Student: Which surface of the target does this minibinder cover?

The target is ferredoxin reductase from Hyphomicrobiales: MNASPVIAPQPERLIWQIATVVAITTETPRVKLFRLKPADWHGFTAGQHVDVRLTAPDGYQAERSYSIGSAPDDSGTIELAIDLIDDGEVSPFFHEVVEVGDEIEVRGPIGGHFIWRAEDGGPLLWIAGGSGLVPLMSMLRHRAATAPEIPAALIYSARRREDLIWCDELLQHAARDPNFTLFATLSREAAPGGGVCHAGIRHGRIDRDLVDAALARLPSAPKTTFICGSNPFVGAASTFALDAGLPFASIRAERYGG

The starting binder has 79 residues: YRIEFPLANGETVSGELASTVENRSEIRAQRNELYDALQEAIEKVENPEIKREIEKLVFSMGPEPTEEQLEEVRRLFRL

Here is the predicted structure of the unmutated complex.
């Protein structure tokens, strides 16, 4: 297994480079997937992110960080899941203007604390709120490809069924991987939809009982618990994890704006 | 500069933070340094109820905690 070579680059030496947009997929009504090919890419570690920069004709620049959702691999490309933020500067441009073949400034990979490598082992507990799934999906995909024997559980909270990112892929992992369990819950939906994609989906916000249920599916306490979502989500999920007896040192958290 | 967490037992745990940060990568690096110092300090807290309260507060803080949040953490460390 080959892990990304970069764990802790010198941050002030990150160089902006051109990445070409090679594919765009509408994943949910508010999330598009962008596959980028940076001109000079040397890999990354699951959990890392990139900065993107847009430059207006008058020279004004807007920057935004986006976690990498693809697994580390040899393709030379990375996949970002970009949630449309109506009042934002960067995400509306990606959603409304960017086309395949366009060039976007990126720099990265960035991040050294919220990462997972297969040699780090498990068991793993992932707790995602909304687009906080993205860095955890990178870890999940990497685990599935390189170390599927490591037990893992994902708690994935979204507002509505239509907001579930990579829902079909997550359900396939749950169906095919005996060491992976998925707990999806919808916080703002009164009635569940039908169909296989939505089978077993719960209703409600993440709570202590859901964390206990996920822990019960692991053969032992998770070596690492990764939590990612909005600041209120991280606060709630970490509280439930601590109350369930998980050590502070075993919990890593990352935050996204919503 | 140094960020310090005086404990009830007289020890002080400290870390080094940059005086300024200019981008998201520097903010994340500074957050990691803060978390490492907080983790060391938390491990030295003997009262389990206070320890749990500090742990929850630390996770509720954002990437740039306010001085009020840091002062509340320090207050709890001294109990």
């Amino acid at each position: 297994m080959n892990a990304s070579p970069v764990i802790a680059p010198q941050p002030e030496r990150l160089i902006w480079q051109i990445a070409t947009v090679v594919a765009i997929t509408t994943e949910t009504p508010r999330v598009k997937l962008f596959r980028l090919k940076p001109a000079d890419w040397h890999g990354f570690t699951a959990g890392q992110h990139v900065d993107v920069r847009l430059t207006a004709p008058d020279g004004y620049q807007a920057e935004r960080s986006y976690s990498i959702g693809s697994a580390p691999d040899d393709s030379g490309t990375i996949e970002l899941a970009i949630d449309l933020i109506d009042d934002g500067e960067v995400s509306p441009f990606f959603h409304e203007v960017v086309e395949v073949g366009d060039e976007i400034e990126v720099r990265g990979p960035i991040g050294g604390h919220f990462i997972w490598r297969a040699e780090d082992g498990g068991p793993l507990l992932w707790i995602a709120g909304g687009s906080g799934l993205v860095p955890l999906m990178s870890m999940l995909r990497h685990r599935a490809a390189t170390a599927p024997e490591i037990p893992a559980a994902l708690i994935y909270s979204a507002r509505r069924r239509e907001d579930l990112i990579w829902c079909d892929e997550l359900l396939q992992h749950a169906a095919r991987d005996p060491n992976f369990t998925l707990f999806a819950t919808l916080s703002r939906e009164a009635a569940p939809g039908g169909g296989v994609c939505h089978a077993g989906i719960r209703h409600g916000r993440i709570d202590r009982d859901l964390v206990d249920a996920a822990l019960a599916r692991l053969p032992s306490a998770p070596k690492t618990t990764f939590i990612c979502g909005s600041n209120p989500f991280v606060g709630a999920a970490s509280t439930f994890a601590l109350d369930a007896g998980l050590p502070f040192a075993s919990i890593r958290a990352e935050r996204y704006g919503g | 500069y140094r960020i310090e967490f005086p404990l009830a037992n007289g020890e002080t745990v400290s870390g080094e933070l940059a005086s300024t940060v200019e981008n998201r990568s520097e903010i994340r690096a500074q957050r990691n340094e803060l978390y490492d110092a907080l983790q060391e300090a938390i491990e030295k807290v003997e009262n389990p109820e206070i320890k749990r309260e500090i742990e929850k507060l630390v996770f509720s803080m954002g990437p740039e905690p306010t001085e009020e949040q840091l002062e509340e953490v320090r207050r709890l460390f001294r109990l």

Tutor: Two binder helices and a loop cover a hydrophobic patch around target Leu242 and Phe248, the strand carrying Glu254 and Arg255, and the loop residues Ile110 and His113. Every structure and binding effect we discuss is computed, not measured.

Student: What does Glu55Phe do in the binder's second helix?

Tutor: Predicted affinity decreases sharply. Glu55 lies against target Leu242 and Phe248, where an aromatic ring might seem suitable. The mutant cannot be placed reliably on the target, so no new contacts explain the loss.

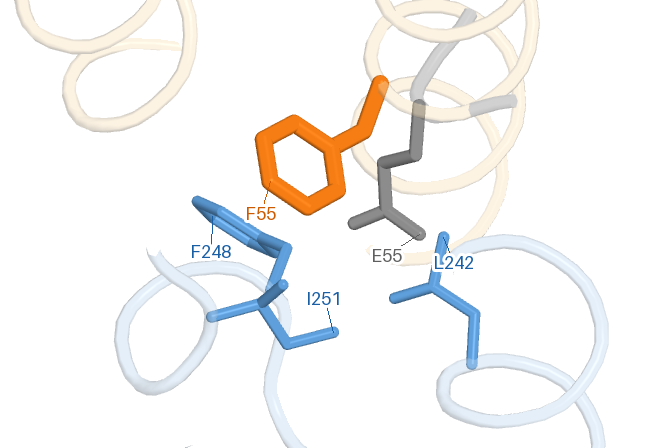
Binder Glu55Phe is shown with the old side chain gray, the new one orange, and target Leu242, Phe248 and Ile251 blue. Only one of the repeated predictions is pictured each time, with dashes for its possible hydrogen bonds; the discussion ignores those that don't recur across predictions.

Student: And Lys56Gln, next door?

Tutor: The calculation disfavors it. Lys56 touches target Thr239 and forms a salt bridge with Asp243. The mutant's position is uncertain, but neutral glutamine cannot supply that charge pairing, which may account for the loss.

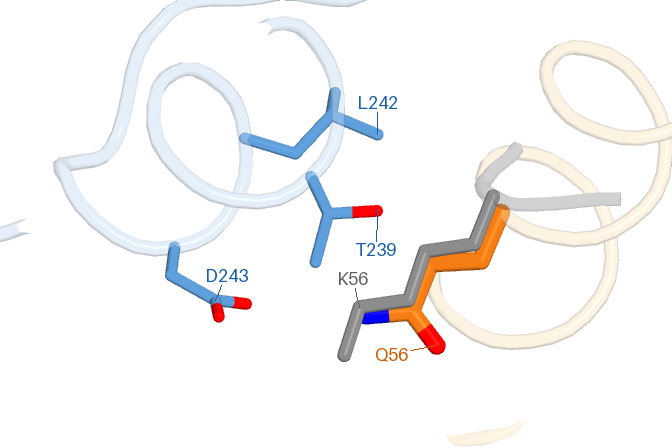
Binder Lys56Gln is shown with target Thr239, Leu242 and Asp243.

Student: What about Glu55Asp?

Tutor: It brings a large predicted loss, again without a dependable model of the complex. Aspartate keeps the charge but is one carbon shorter, so it may fail to reach target Leu242 and Phe248. The starting design remains the running best.

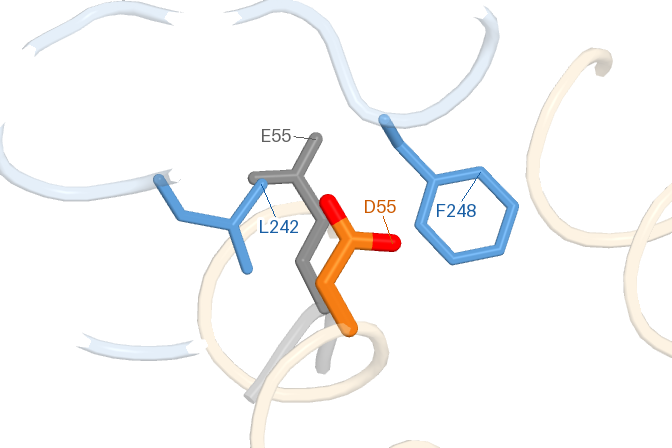
Binder Glu55Asp appears beside target Leu242 and Phe248.

Student: How does Arg24Glu fare, in the first helix?

Tutor: Predicted affinity increases, and this mutant becomes the running best. Arginine only grazes target Asp51, Arg64 and Ser65. Glutamate forms a salt bridge with Arg64 and hydrogen bonds to the backbone and side chain of Ser65, so a negative charge seems to suit this strand. Binder Ser25 and Asp36 also gain hydrogen bonds to target His49 and His113, respectively, while binder Arg31 loses its salt bridge to target Glu254.

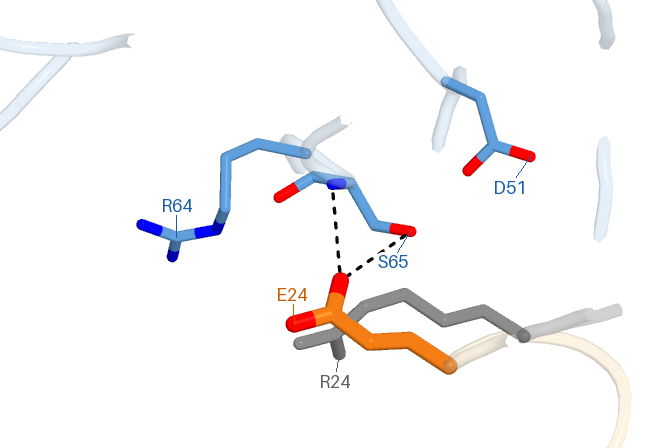
Binder Arg24Glu is shown with target Asp51, Arg64 and Ser65.

Student: With Glu24 in place, what does Asn23Leu do?

Tutor: It is predicted to destabilize the complex and is dropped. This loop asparagine hardly reaches target Arg107, whereas leucine rests against target Glu63, and binder Ser25 loses its bond to target His49. A hydrophobic group may be a poor match for such charged surroundings.

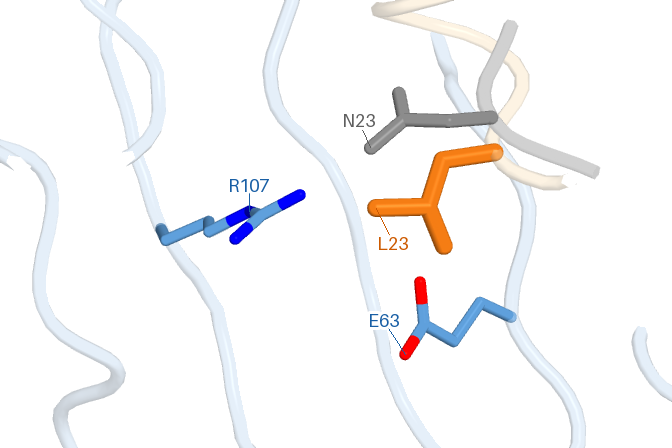
Binder Asn23Leu appears with target Glu63 and Arg107.

Student: What about Pro63Asn, in the loop after the second helix?

Tutor: That gives a large predicted gain and a new running best. Proline merely brushes target Gly257, while asparagine lies against target Arg255 and hydrogen bonds to its backbone. Binder Arg31 regains its salt bridge, though binder Arg28 loses its packing against target His49. The benefit could come from the new contacts or from freeing the loop of proline's rigid ring.

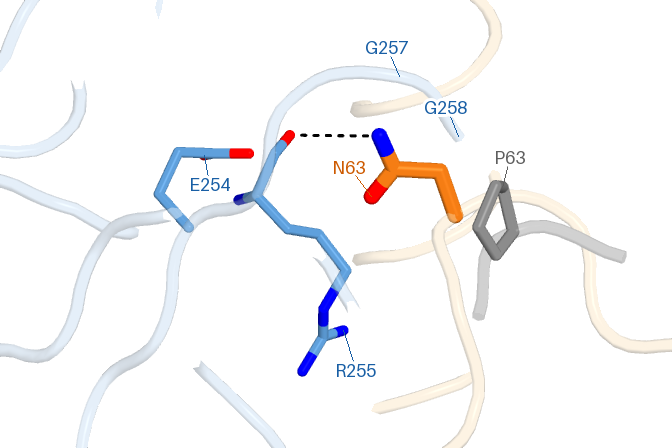
Binder Pro63Asn is shown with target Glu254, Arg255, Gly257 and Gly258.

Student: And Glu64Gln, in the same binder loop?

Tutor: Predicted affinity is essentially unchanged, so Glu64 stays. Neither side chain makes a lasting contact with the target. Binder Arg31 loses its bridge without evident cost.

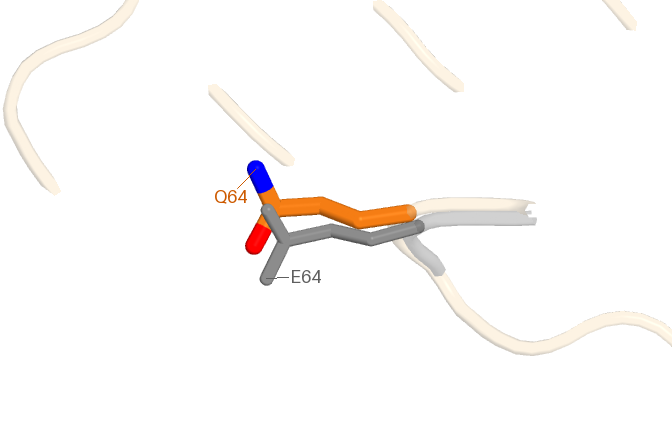
Binder Glu64Gln is shown with no target residue near enough to draw.

Student: What happens with Asn63Leu?

Tutor: The calculation has no clear preference, and Asn63 is kept. Leucine still lies against target Arg255 but cannot bond to its backbone. Binder Arg28 picks up such a bond, while the Arg31 bridge disappears. This suggests that the earlier gain owes more to packing, or to replacing proline, than to asparagine's own hydrogen bond.

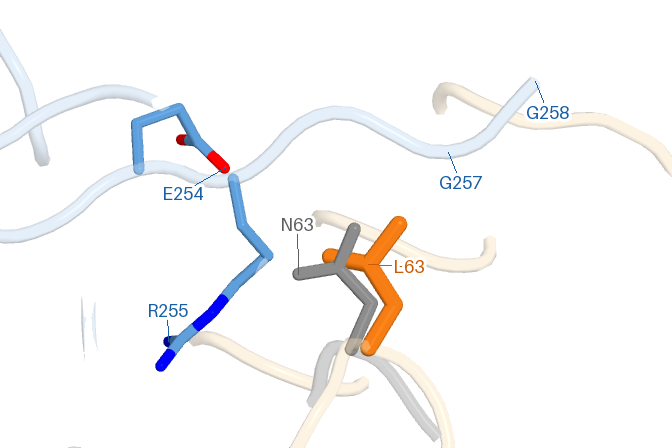
Binder Asn63Leu appears with target Glu254, Arg255, Gly257 and Gly258.

Student: Back in the first helix, what does Asp36Ser do?

Tutor: It is computed to be neutral and is not carried forward. Aspartate hydrogen bonds to target His113, whereas serine has no persistent partner, so that bond appears to contribute little.

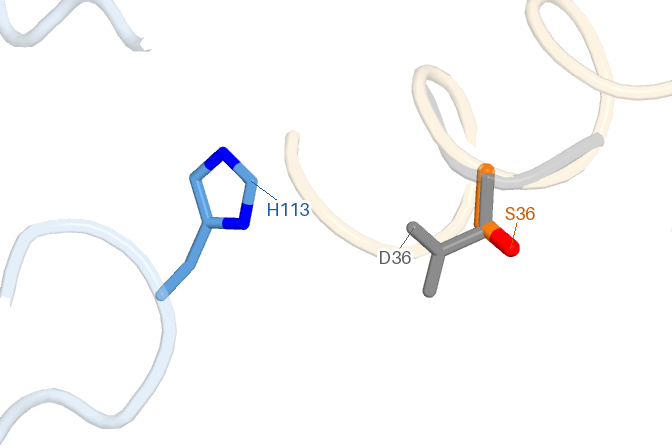
Binder Asp36Ser is shown beside target His113.

Student: How about Arg28Lys?

Tutor: Predicted affinity holds steady, and Arg28 stays. Lysine preserves the packing and salt bridge with target Glu254 but lacks arginine's hydrogen bond to target His49. Binder Arg31 also loses its bridge. The shared positive charge may be what counts at position 28.

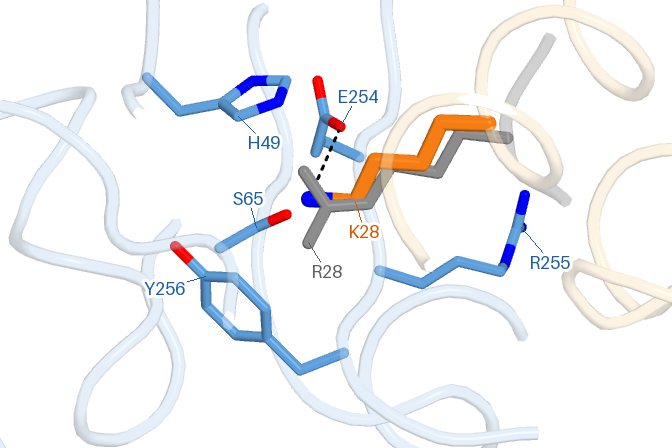
Binder Arg28Lys is shown with target His49, Ser65, Glu254, Arg255 and Tyr256.

Student: What does Asn32Tyr change?

Tutor: There is no clear predicted gain or loss, so Asn32 remains. Both residues sit against target His113, and tyrosine adds hydrogen bonds to target Glu254 and the Ala253 backbone. However, binder Arg31 loses its bridge and Asp36 its hydrogen bond, so the changes may cancel.

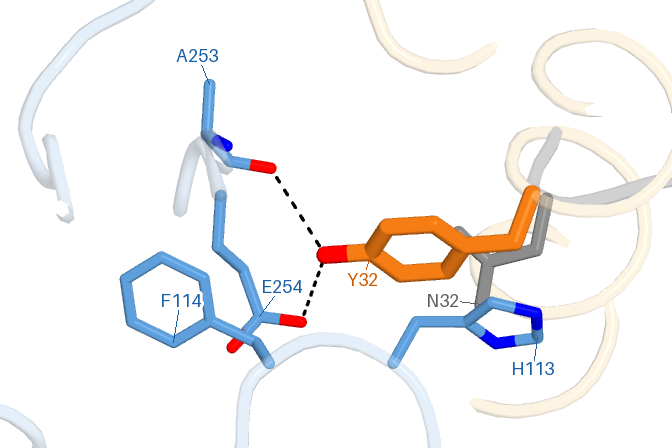
Binder Asn32Tyr appears with target His113, Phe114, Ala253 and Glu254.

Student: And Arg31Lys?

Tutor: The complex is predicted to be about as stable, and Arg31 is retained. Lysine also pairs with target Glu254, and it avoids arginine's close approach to the positive target Arg255, with no apparent benefit.

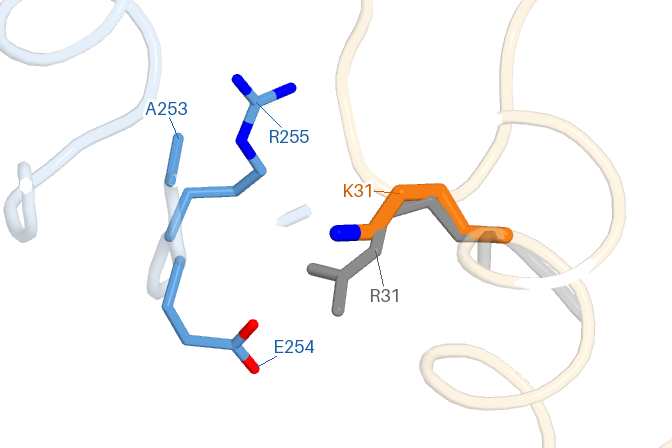
Binder Arg31Lys is shown with target Ala253, Glu254 and Arg255.

Student: What about Asp36Ala?

Tutor: The calculation puts it level with the running best, which stands. Alanine gives up the hydrogen bond to target His113 and makes no regular contact in its place, again suggesting that the bond is dispensable.

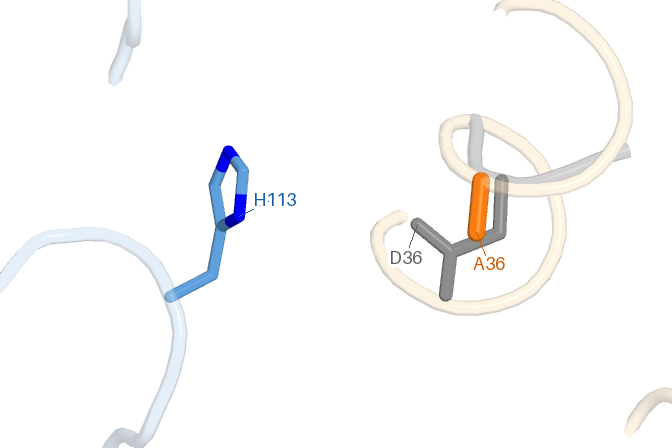
Binder Asp36Ala appears beside target His113.

Student: How does a longer side chain fare there, as in Asp36Met?

Tutor: Predicted affinity hardly moves, so Asp36 stays. Methionine only skims target His113. Binder Tyr35 gains contact with that histidine and a hydrogen bond to the target Ile251 backbone, while the Arg31 bridge is lost.

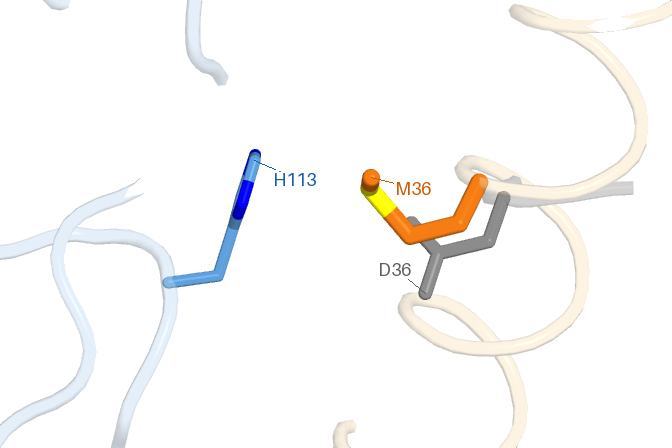
Binder Asp36Met is shown with target His113.

Student: What happens with Asn32Leu?

Tutor: It is computed to be unfavorable and is set aside. Leucine touches target His113 as asparagine does, but the binder's Arg31 bridge and Asp36 hydrogen bond both vanish. The tyrosine mutant loses these too, so the difference may be that leucine offers no hydrogen bonds in return.

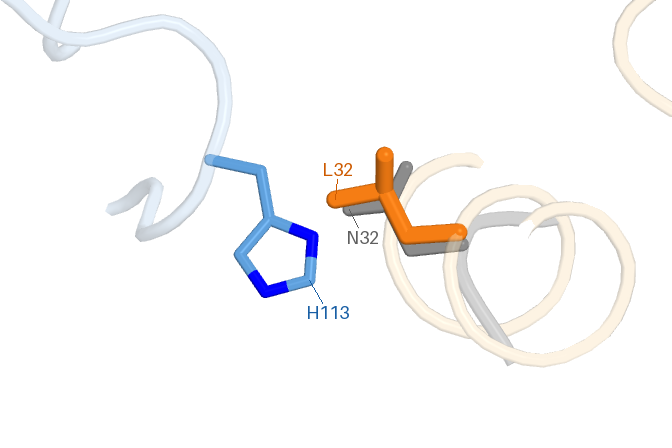
Binder Asn32Leu appears beside target His113.

Student: And Tyr35His, a turn further along the helix?

Tutor: It is predicted to stabilize the complex and becomes the running best. Both rings rest against target Phe248, and the binder's Arg31 bridge is lost. The smaller ring may fit more comfortably, but the contacts do not explain the gain.

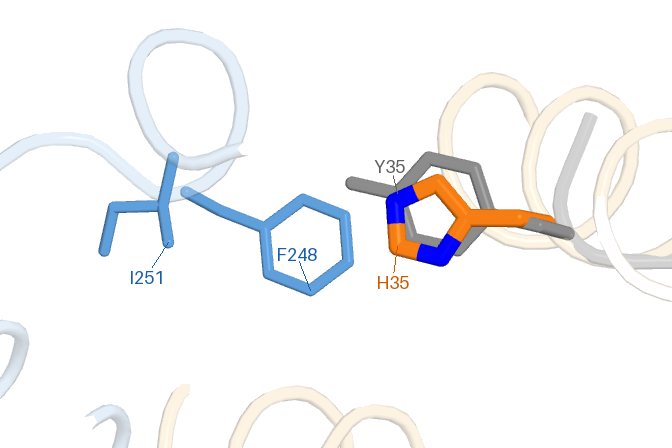
Binder Tyr35His is shown with target Phe248 and Ile251.

Student: What does Arg52Leu do in the second helix?

Tutor: It leaves predicted affinity about the same, and Arg52 is kept. Arginine lies against target Leu242, hydrogen bonds to its backbone and forms a salt bridge with target Asp243. Leucine retains only the packing, which seems sufficient here.

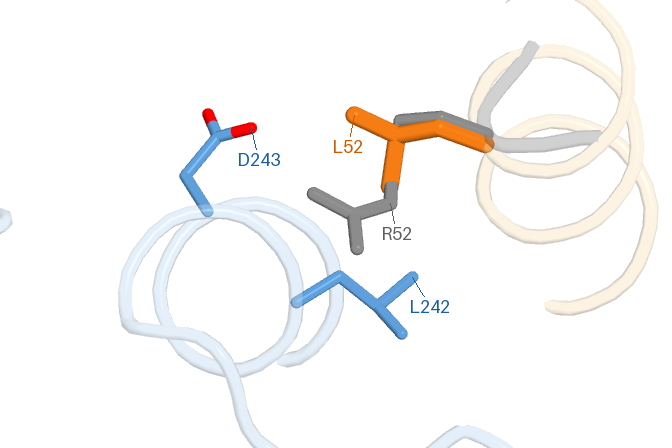
Binder Arg52Leu appears with target Leu242 and Asp243.

Student: Which design comes out best overall?

Tutor: The one carrying Arg24Glu, Tyr35His and Pro63Asn. It shows a large predicted gain over the start, and its interface is modelled with confidence.

Its sequence is: YRIEFPLANGETVSGELASTVENESEIRAQRNELHDALQEAIEKVENPEIKREIEKLVFSMGNEPTEEQLEEVRRLFRL

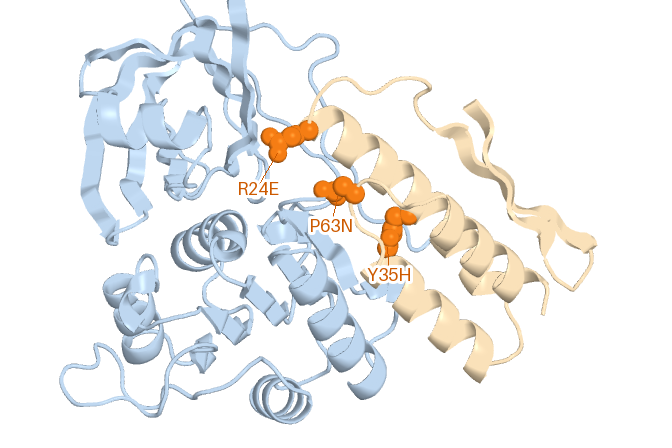
The whole final complex is shown with the target pale blue, the binder pale orange, and side chains that differ from the start as orange spheres.

Student: So what does this target want from a binder?

Tutor: The predictions favor a covered hydrophobic patch with complementary charges nearby. Binder Gln39, Ile42, Val58 and Phe59 pack around target Phe248, although no mutant tests them. Against the same residue, histidine is preferred to tyrosine at binder position 35, and glutamate is strongly preferred to phenylalanine or aspartate at 55.

The favored charges are binder Glu24 facing target Arg64, binder Lys56 facing target Asp243, and arginine or lysine at 28 facing target Glu254. Binder position 63 does better with asparagine or leucine against target Arg255 than with proline, and position 32 seems to need a side chain capable of hydrogen bonding.

The predictions argue against leucine at binder positions 23 or 32, arginine at 24 and glutamine at 56. Positions 31, 36, 52 and 64 tolerate the substitutions tried, so a modelled hydrogen bond or salt bridge does not always add predicted affinity.